How does a small protein grip a surface where greasy rings and polar groups lie side by side? That was the problem posed by an aggregation promoting factor-like surface protein from Lactobacillaceae, whose site mixed tyrosines, arginines and a tryptophan across helices and loops. The binder was a nanobody, numbered here sequentially along its chain. All structures and changes in binding were computed, and none was measured.

Target sequence: MNYTPKTTTTSSYSSTATGSEASAKAWIASKESGGSYSARNGQYVGKYQLSSSYLNGDYSAANQERVADNYVKSRYGSWSAAKSFWQANGWY

Starting nanobody: EVKLVESGGGLVQPGGSLRLSCAASGSISSFAFIGWYRQTPGKQRDLVADIKDDGGTRYGDSVKGRFTISRDNTKNTVYLQMNSLKPEDTAVYYCYGYEINYGSYWGQGTQVTVSS

The predicted pose of the binder on its target:
């Protein structure tokens, strides 16, 4: 599944990132948390170190993946662009 | 539900300055990020600047060092200070905000024209 409709529960979400996008996503996750869904640094939580408020009480891996994909797509357009920003600035 | 309304556009000479405002009808503190895109006729909208809820900023390459974005959550307003304006900055400037779980919001646009 490359895309999960908004009516699908977060437990069934699968990221749409493939190829170089999946690599960029993994690179950011490694830098942010070492890939850990349980990482915490102040208000930033999980694999992608997004604000805990973005997860709206649902800390599941599926919700972390969904929120991260949507955030990056909306702000950067792609994970590759987000990686480039991270390399230049140390955050995303 | 939330409306974004731009103001401050107009005609200005090269080298001049303008300050754009984007007023929200609701709280902007719930936006993960909010900012500005611009569009010239027949072209796609290009990022100008945005600002995250934590204050982190991003600028398009062509405006770095000349434009400054800021936000005032108490007034639910985002500002774009545009300095050293060039004819290439001529465009309709749109306010854009993203709210986690609710999606994207666009303003109606304000025209900025840089011409002698």
């Amino acid at each position: 599944m490359n895309y999960t409709p908004k009516t699908t529960t977060t437990s069934s979400y699968s990221s749409t990132a493939t190829g170089s996008e999946a690599s960029a996503k993994a690179w950011i996750a490694s830098k942010e948390s070492g890939g850990s869904y349980s990482a915490r640094n102040g208000q930033y939580v999980g694999k992608y170190q997004l604000s805990s408020s973005y997860l709206n009480g649902d800390y599941s891996a599926a919700n972390q993946e969904r929120v991260a994909d949507n955030y990056v797509k909306s702000r950067y357009g792609s994970w590759s662009a987000a990686k480039s920003f991270w390399q230049a600035n140390g955050w995303y | 539900e939330v409306k974004l309304v731009e103001s401050g556009g107009g005609l200005v000479q090269p080298g001049g300055s303008l300050r754009l405002s984007c007023a929200a009808s609701g709280s902007i503190s719930s936006f993960a990020f909010i900012g500005w895109y611009r569009q010239t006729p027949g072209k796609q909208r290009d990022l100008v600047a945005d600002i995250k809820d934590d204050g982190g900023t991003r600028y398009g390459d062509s405006v770095k060092g000349r434009f400054t974005i800021s936000r005032d959550n108490t007034k639910n307003t985002v500002y774009l200070q545009m300095n050293s304006l060039k004819p290439e900055d001529t465009a309709v400037y749109y306010c854009y905000g993203y709210e986690i779980n609710y999606g994207s919001y666009w303003g109606q646009g304000t025209q900025v024209t840089v011409s002698s």

## Round 1: K52L and Y98L

Substituting K52L in CDR2 and Y98L in CDR3 was predicted to impair binding. The lysine had hydrogen-bonded to the target's Y71 and Y92 backbone and lain against R75 and W91, while the tyrosine had rested on target S74. The variant found no reliable pose, and either leucine could have been responsible.

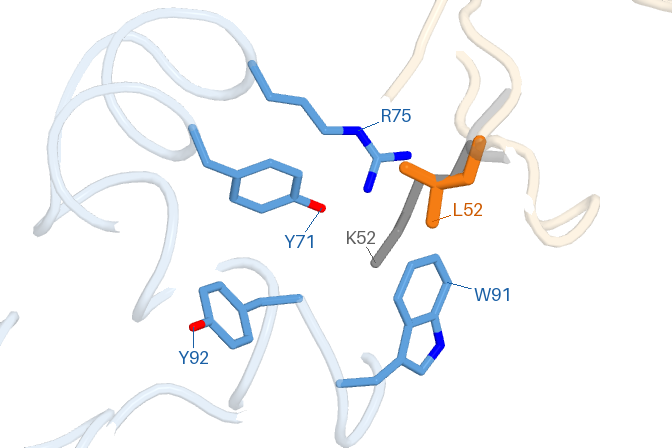
K52L near target Y71, R75, W91 and Y92, with the old side chain gray, the new one orange and target residues blue. Throughout, dashed lines are the polar contacts of just the one model drawn; the description keeps to bonds found in a majority of the models.

## Round 2: A32K

A32K, in CDR1, gave a far poorer predicted binder. The alanine had nestled against target Y54 and Y71. No convincing complex emerged with lysine, suggesting that a long, charged side chain fitted badly against those rings.

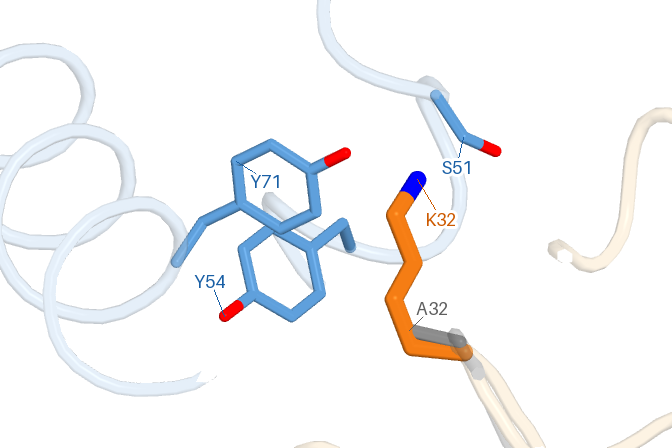
A32K beside target S51, Y54 and Y71.

## Round 3: Y98L and I100L

The CDR3 pair Y98L and I100L ranked lower than the start. Y98 had touched target S74, and I100 had made hydrophobic contact with target Y54 and V67. Leucines kept both positions greasy but changed their shape, and the pose became uncertain.

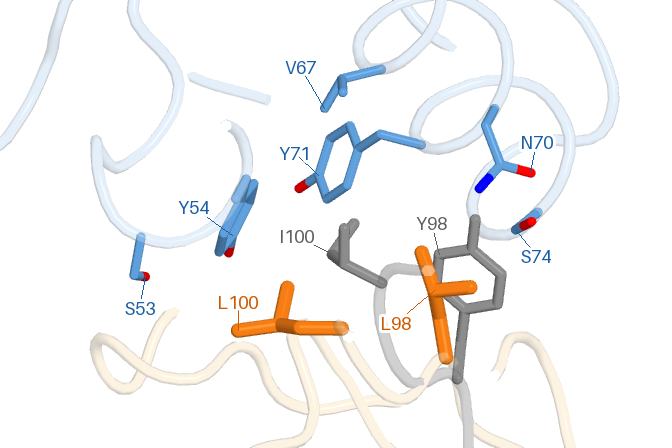
Y98L and I100L with target Y54, V67 and S74.

## Round 4: R58M

R58M, in CDR2, left predicted binding about unchanged. Methionine kept the arginine's packing against target R75, Y76 and F85, giving up a hydrogen bond to the R75 backbone but also removing a positive charge beside R75. Those effects may have cancelled, and the start remained the running best.

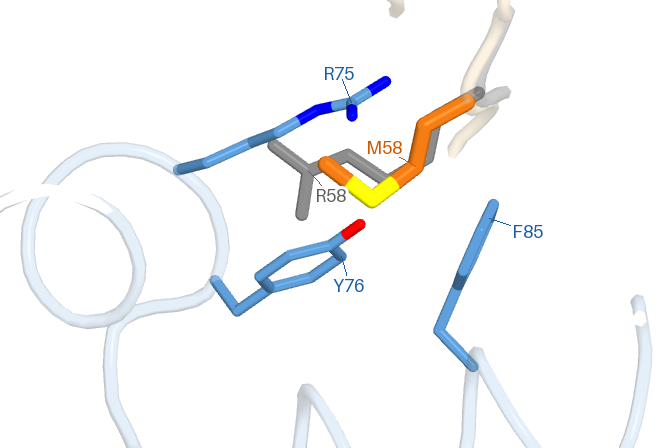
R58M against target R75, Y76 and F85.

## Round 5: K52L

On its own, K52L was expected to make a weaker binder, and it could not be placed confidently on the target. Leucine removed the like charge near target R75, but it offered branched bulk without the lysine's hydrogen bonds, apparently a poor exchange.

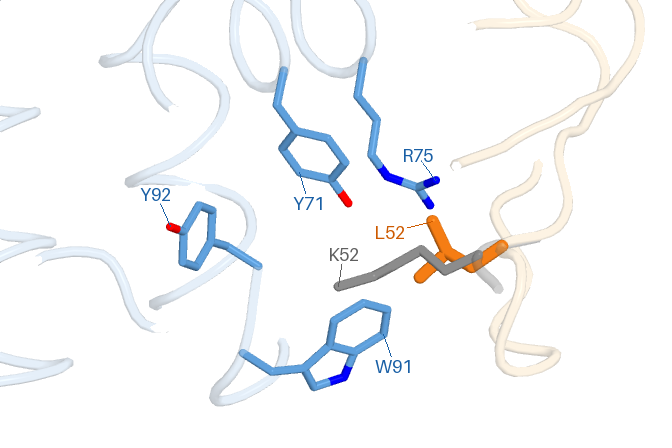
K52L among target Y71, R75, W91 and Y92.

## Round 6: D50S and R58G

Together, D50S and R58G in CDR2 ranked far lower. Serine could not replace the aspartate's salt bridge to target R75, and glycine had no side chain to lay on target Y76 and F85. The pose was unresolved, as was each substitution's share of the loss.

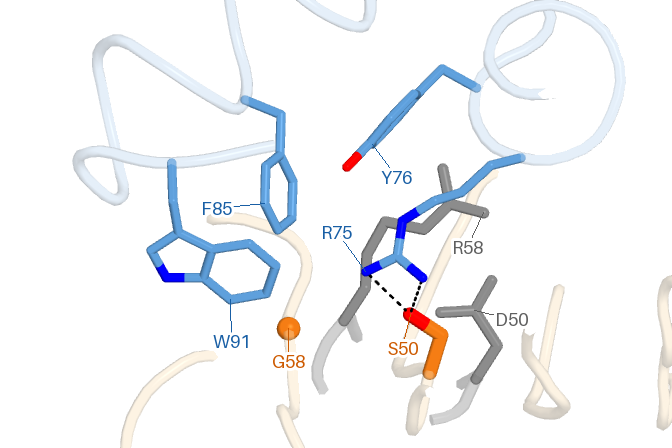
D50S and R58G near target R75, Y76 and F85.

## Round 7: N101D

N101D, in CDR3, was predicted to improve binding and became the running best. The asparagine's hydrogen bond to target R66 turned into a salt bridge. Adding a complementary charge with little change in shape probably explained the gain, which came even though binder K52 lost its hydrogen bond to target Y71.

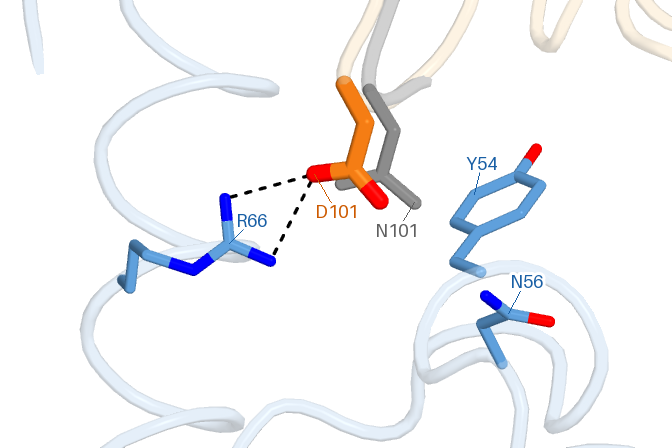
N101D with target Y54, N56 and R66.

## Round 8: R58I

Adding R58I to the N101D design produced a poorer predicted binder. Isoleucine still met target R75, Y76 and F85 but lost the backbone hydrogen bond. Methionine had shed that bond without evident cost, so isoleucine's shorter, branched shape was the likelier problem.

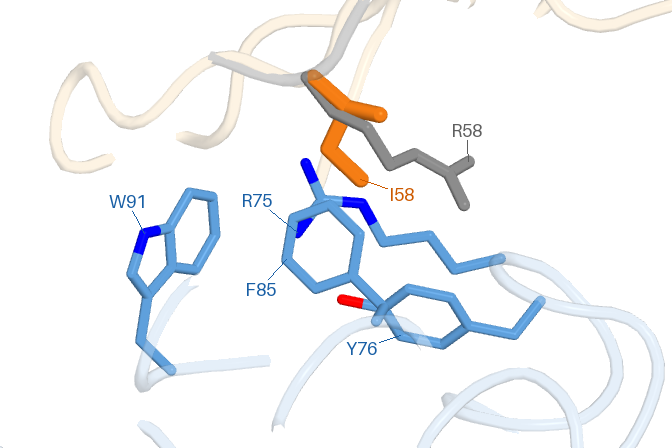
R58I beside target R75, Y76, F85 and W91.

## Round 9: R58H

R58H ranked below the running best. Histidine reached target Y76 and F85 but no longer R75. Binder D50 gained packing against R75 and binder G56 a backbone hydrogen bond to it, yet these apparently did not make up for a long, flexible side chain at 58.

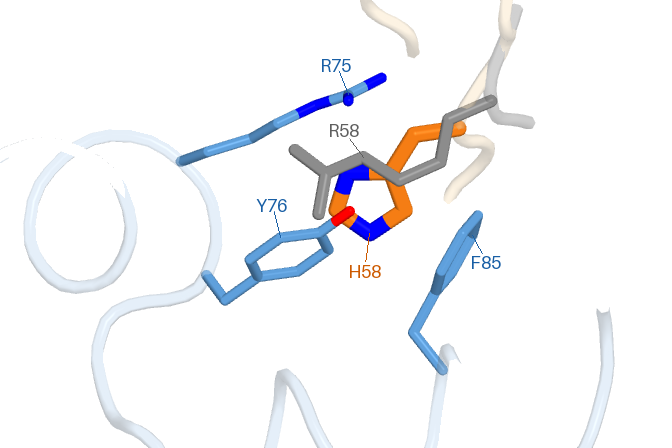
R58H with target R75, Y76 and F85.

## Round 10: K52D and G56V

The CDR2 substitutions K52D and G56V were predicted to impair binding greatly. Aspartate formed a salt bridge with target R75 but gave up the lysine's contacts with W91 and Y92. Valine, replacing a glycine that had only grazed the target, lay against W91 and bonded to R75 through its backbone, while binder D54 gained a hydrogen bond to target Q43. These attractive-looking contacts did not explain the result.

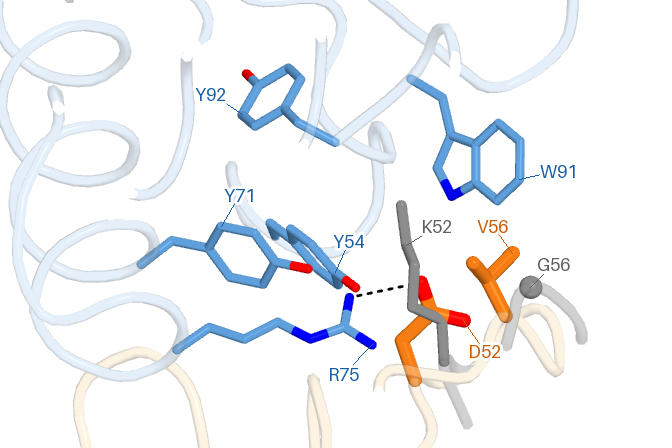
K52D and G56V near target R75, W91 and Y92.

## Round 11: D50F

With D50F, the nanobody was expected to be a much weaker binder. A bulky neutral ring replaced the acid that had paired with target R75, and no dependable pose remained. Lost charge, crowding or both could have been the cause.

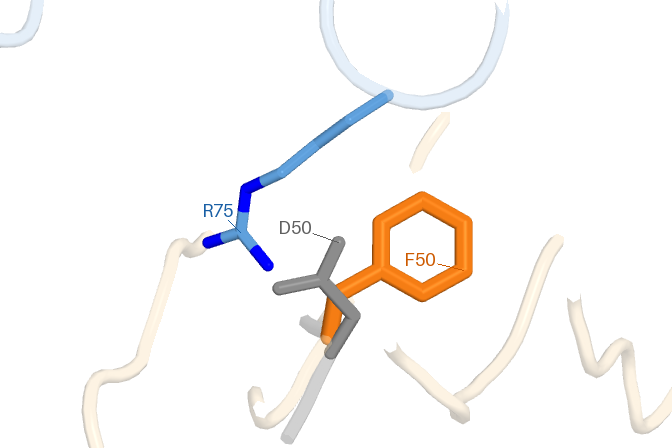
D50F beside target R75.

## Round 12: Y98T and S104Q

Combining Y98T and S104Q in CDR3 ranked far lower, leaving the binding geometry uncertain. S104 had made no lasting contact with the target, whereas Y98 had leaned on target S74. Suspicion fell on the lost ring, though the pair could not establish that.

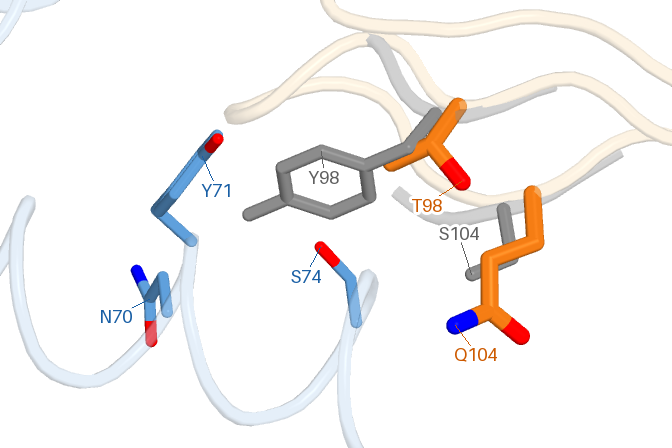
Y98T and S104Q with target N70, Y71 and S74.

## Round 13: K52G

K52G gave a far better predicted binder and joined N101D in the running best. Glycine only brushed target R75, abandoning the lysine's contacts with W91 and Y92, while binder G56 gained a backbone hydrogen bond to R75. Leucine had also removed the charge repulsion, yet fared poorly, so extra room or backbone freedom probably helped the loop settle.

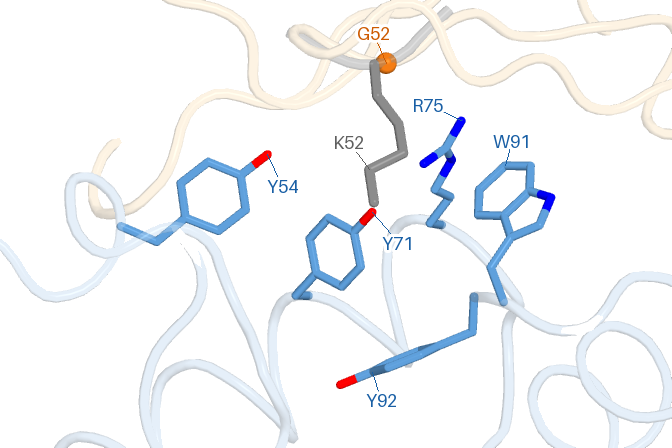
K52G near target Y71, R75, W91 and Y92.

## Round 14: A32L and I100V

A32L with I100V was predicted to impair binding severely. Both original residues had pressed against target Y54, with A32 also meeting Y71 and I100 meeting V67. One grew and the other shrank, perhaps spoiling a close fit, but no trustworthy pose was available to show it.

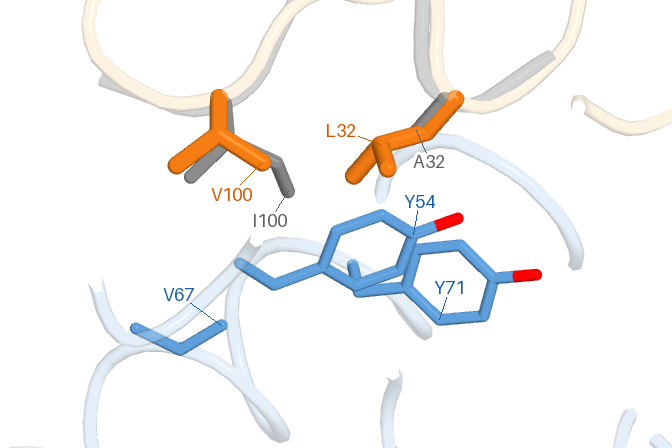
A32L and I100V, laid onto the earlier design's pose, with target Y54, V67 and Y71.

## Round 15: F33I and D53E

F33I in CDR1 and D53E in CDR2 together ranked far lower. Isoleucine kept the phenylalanine's neighbours, target Y71, S74 and R75, and glutamate kept the aspartate's hydrogen bond and packing with target Y54. Binder Y96 even gained a hydrogen bond to target S74, and binder Y98 a contact with target N70. Nothing in these contacts accounted for the drop.

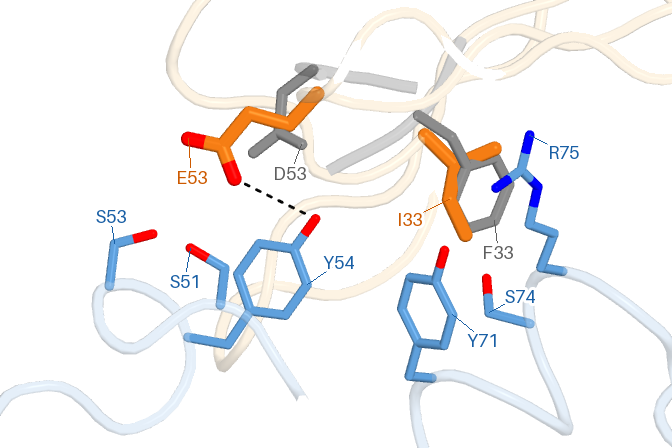
F33I and D53E with target Y54, Y71, S74 and R75.

## Round 16: A32I and I100Y

A much weaker binder was expected from A32I and I100Y. Both added bulk where the originals had sat against target Y54, and the model settled on no clear pose. Crowding was plausible, though neither substitution could be singled out.

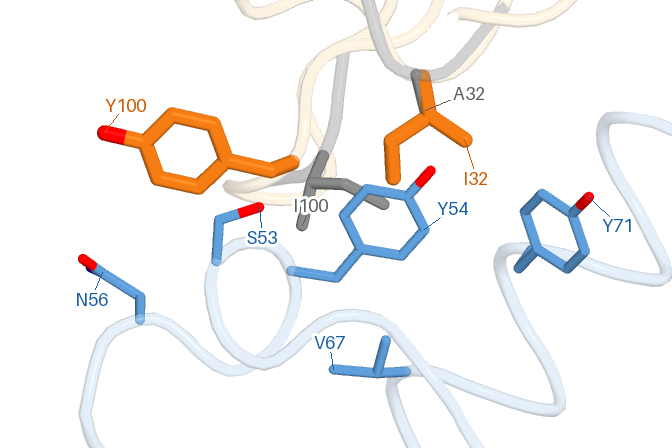
A32I and I100Y near target Y54, V67 and Y71.

## Round 17: Y98M

Y98M alone made a far poorer predicted binder, without a well-defined complex. The tyrosine's contact with target S74 had looked modest, but flexible methionine could not stand in for it. The ring may have supplied a flat surface or supported the shape of CDR3.

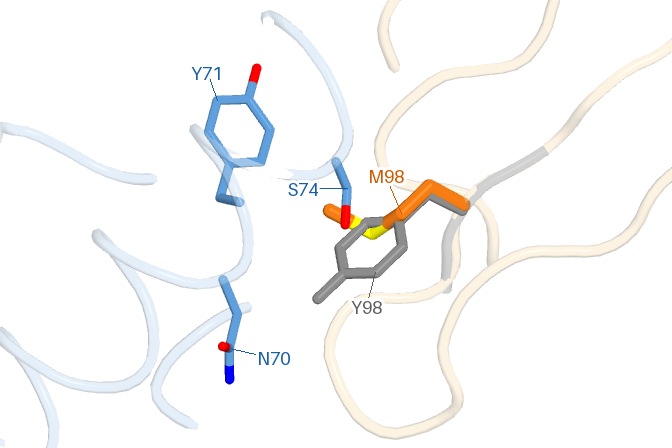
Y98M, laid onto the earlier design's pose, with target N70, Y71 and S74.

## Round 18: D53Y and G56R

D53Y and G56R, both in CDR2, were predicted to improve binding and were kept. The new tyrosine traded a hydrogen bond to target Y54 for packing across target S53 and Y54. The arginine retained the backbone bond to target R75, hydrogen-bonded to Y44 and lay against W91. Binder D54 also settled onto target Y44, while binder Y96 lost a bond to the target's S74 backbone. Broader coverage of the aromatic surface probably helped, but the credit could not be divided.

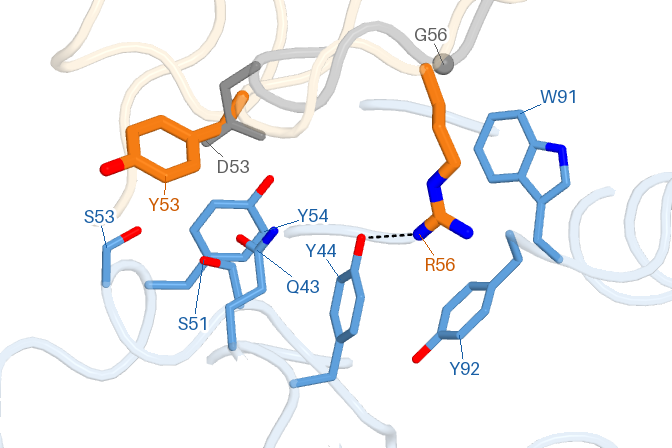
D53Y and G56R with target Y44, S53, Y54 and W91.

## The final design

The best design overall carried K52G, D53Y, G56R and N101D. It ranked far higher than the start, with a confidently predicted interface.

Final nanobody: EVKLVESGGGLVQPGGSLRLSCAASGSISSFAFIGWYRQTPGKQRDLVADIGYDGRTRYGDSVKGRFTISRDNTKNTVYLQMNSLKPEDTAVYYCYGYEIDYGSYWGQGTQVTVSS

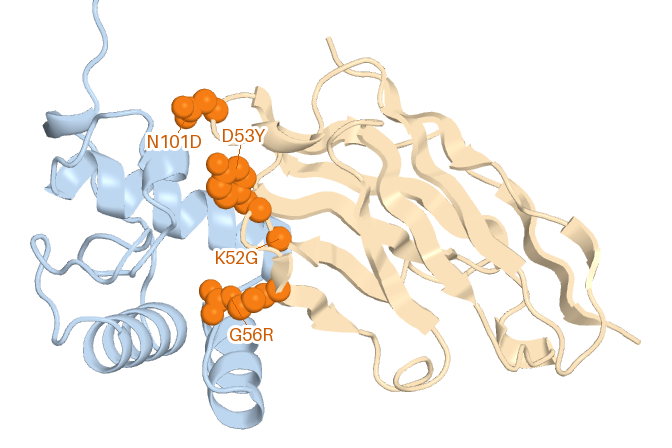
The whole final complex, with the target pale blue, the binder pale orange and side chains that differ from the start as orange spheres.

So what did this target want? The predictions favored acids at binder positions 50 and 101, paired with target R75 and R66. They favored a small alanine at 32 against target Y54 and Y71, and a tyrosine at 98 over target S74. Binder F33 and I100 completed that packing, although their replacements were tested only in pairs.

In CDR2, the preference was for glycine at 52 and a long, flexible arginine or methionine at 58, spanning target R75, Y76 and F85. Binder Y53 and R56 were favored as a pair, covering target Y54, Y44 and W91, with binder D54 also holding Y44.

The predictions argued against bulk at 32 and 52, shorter side chains at 58, and losing the acid at 50 or the ring at 98. They also cautioned against trusting new contacts alone: a variant with an added salt bridge ranked far lower, while removing a well-connected lysine brought a large predicted gain.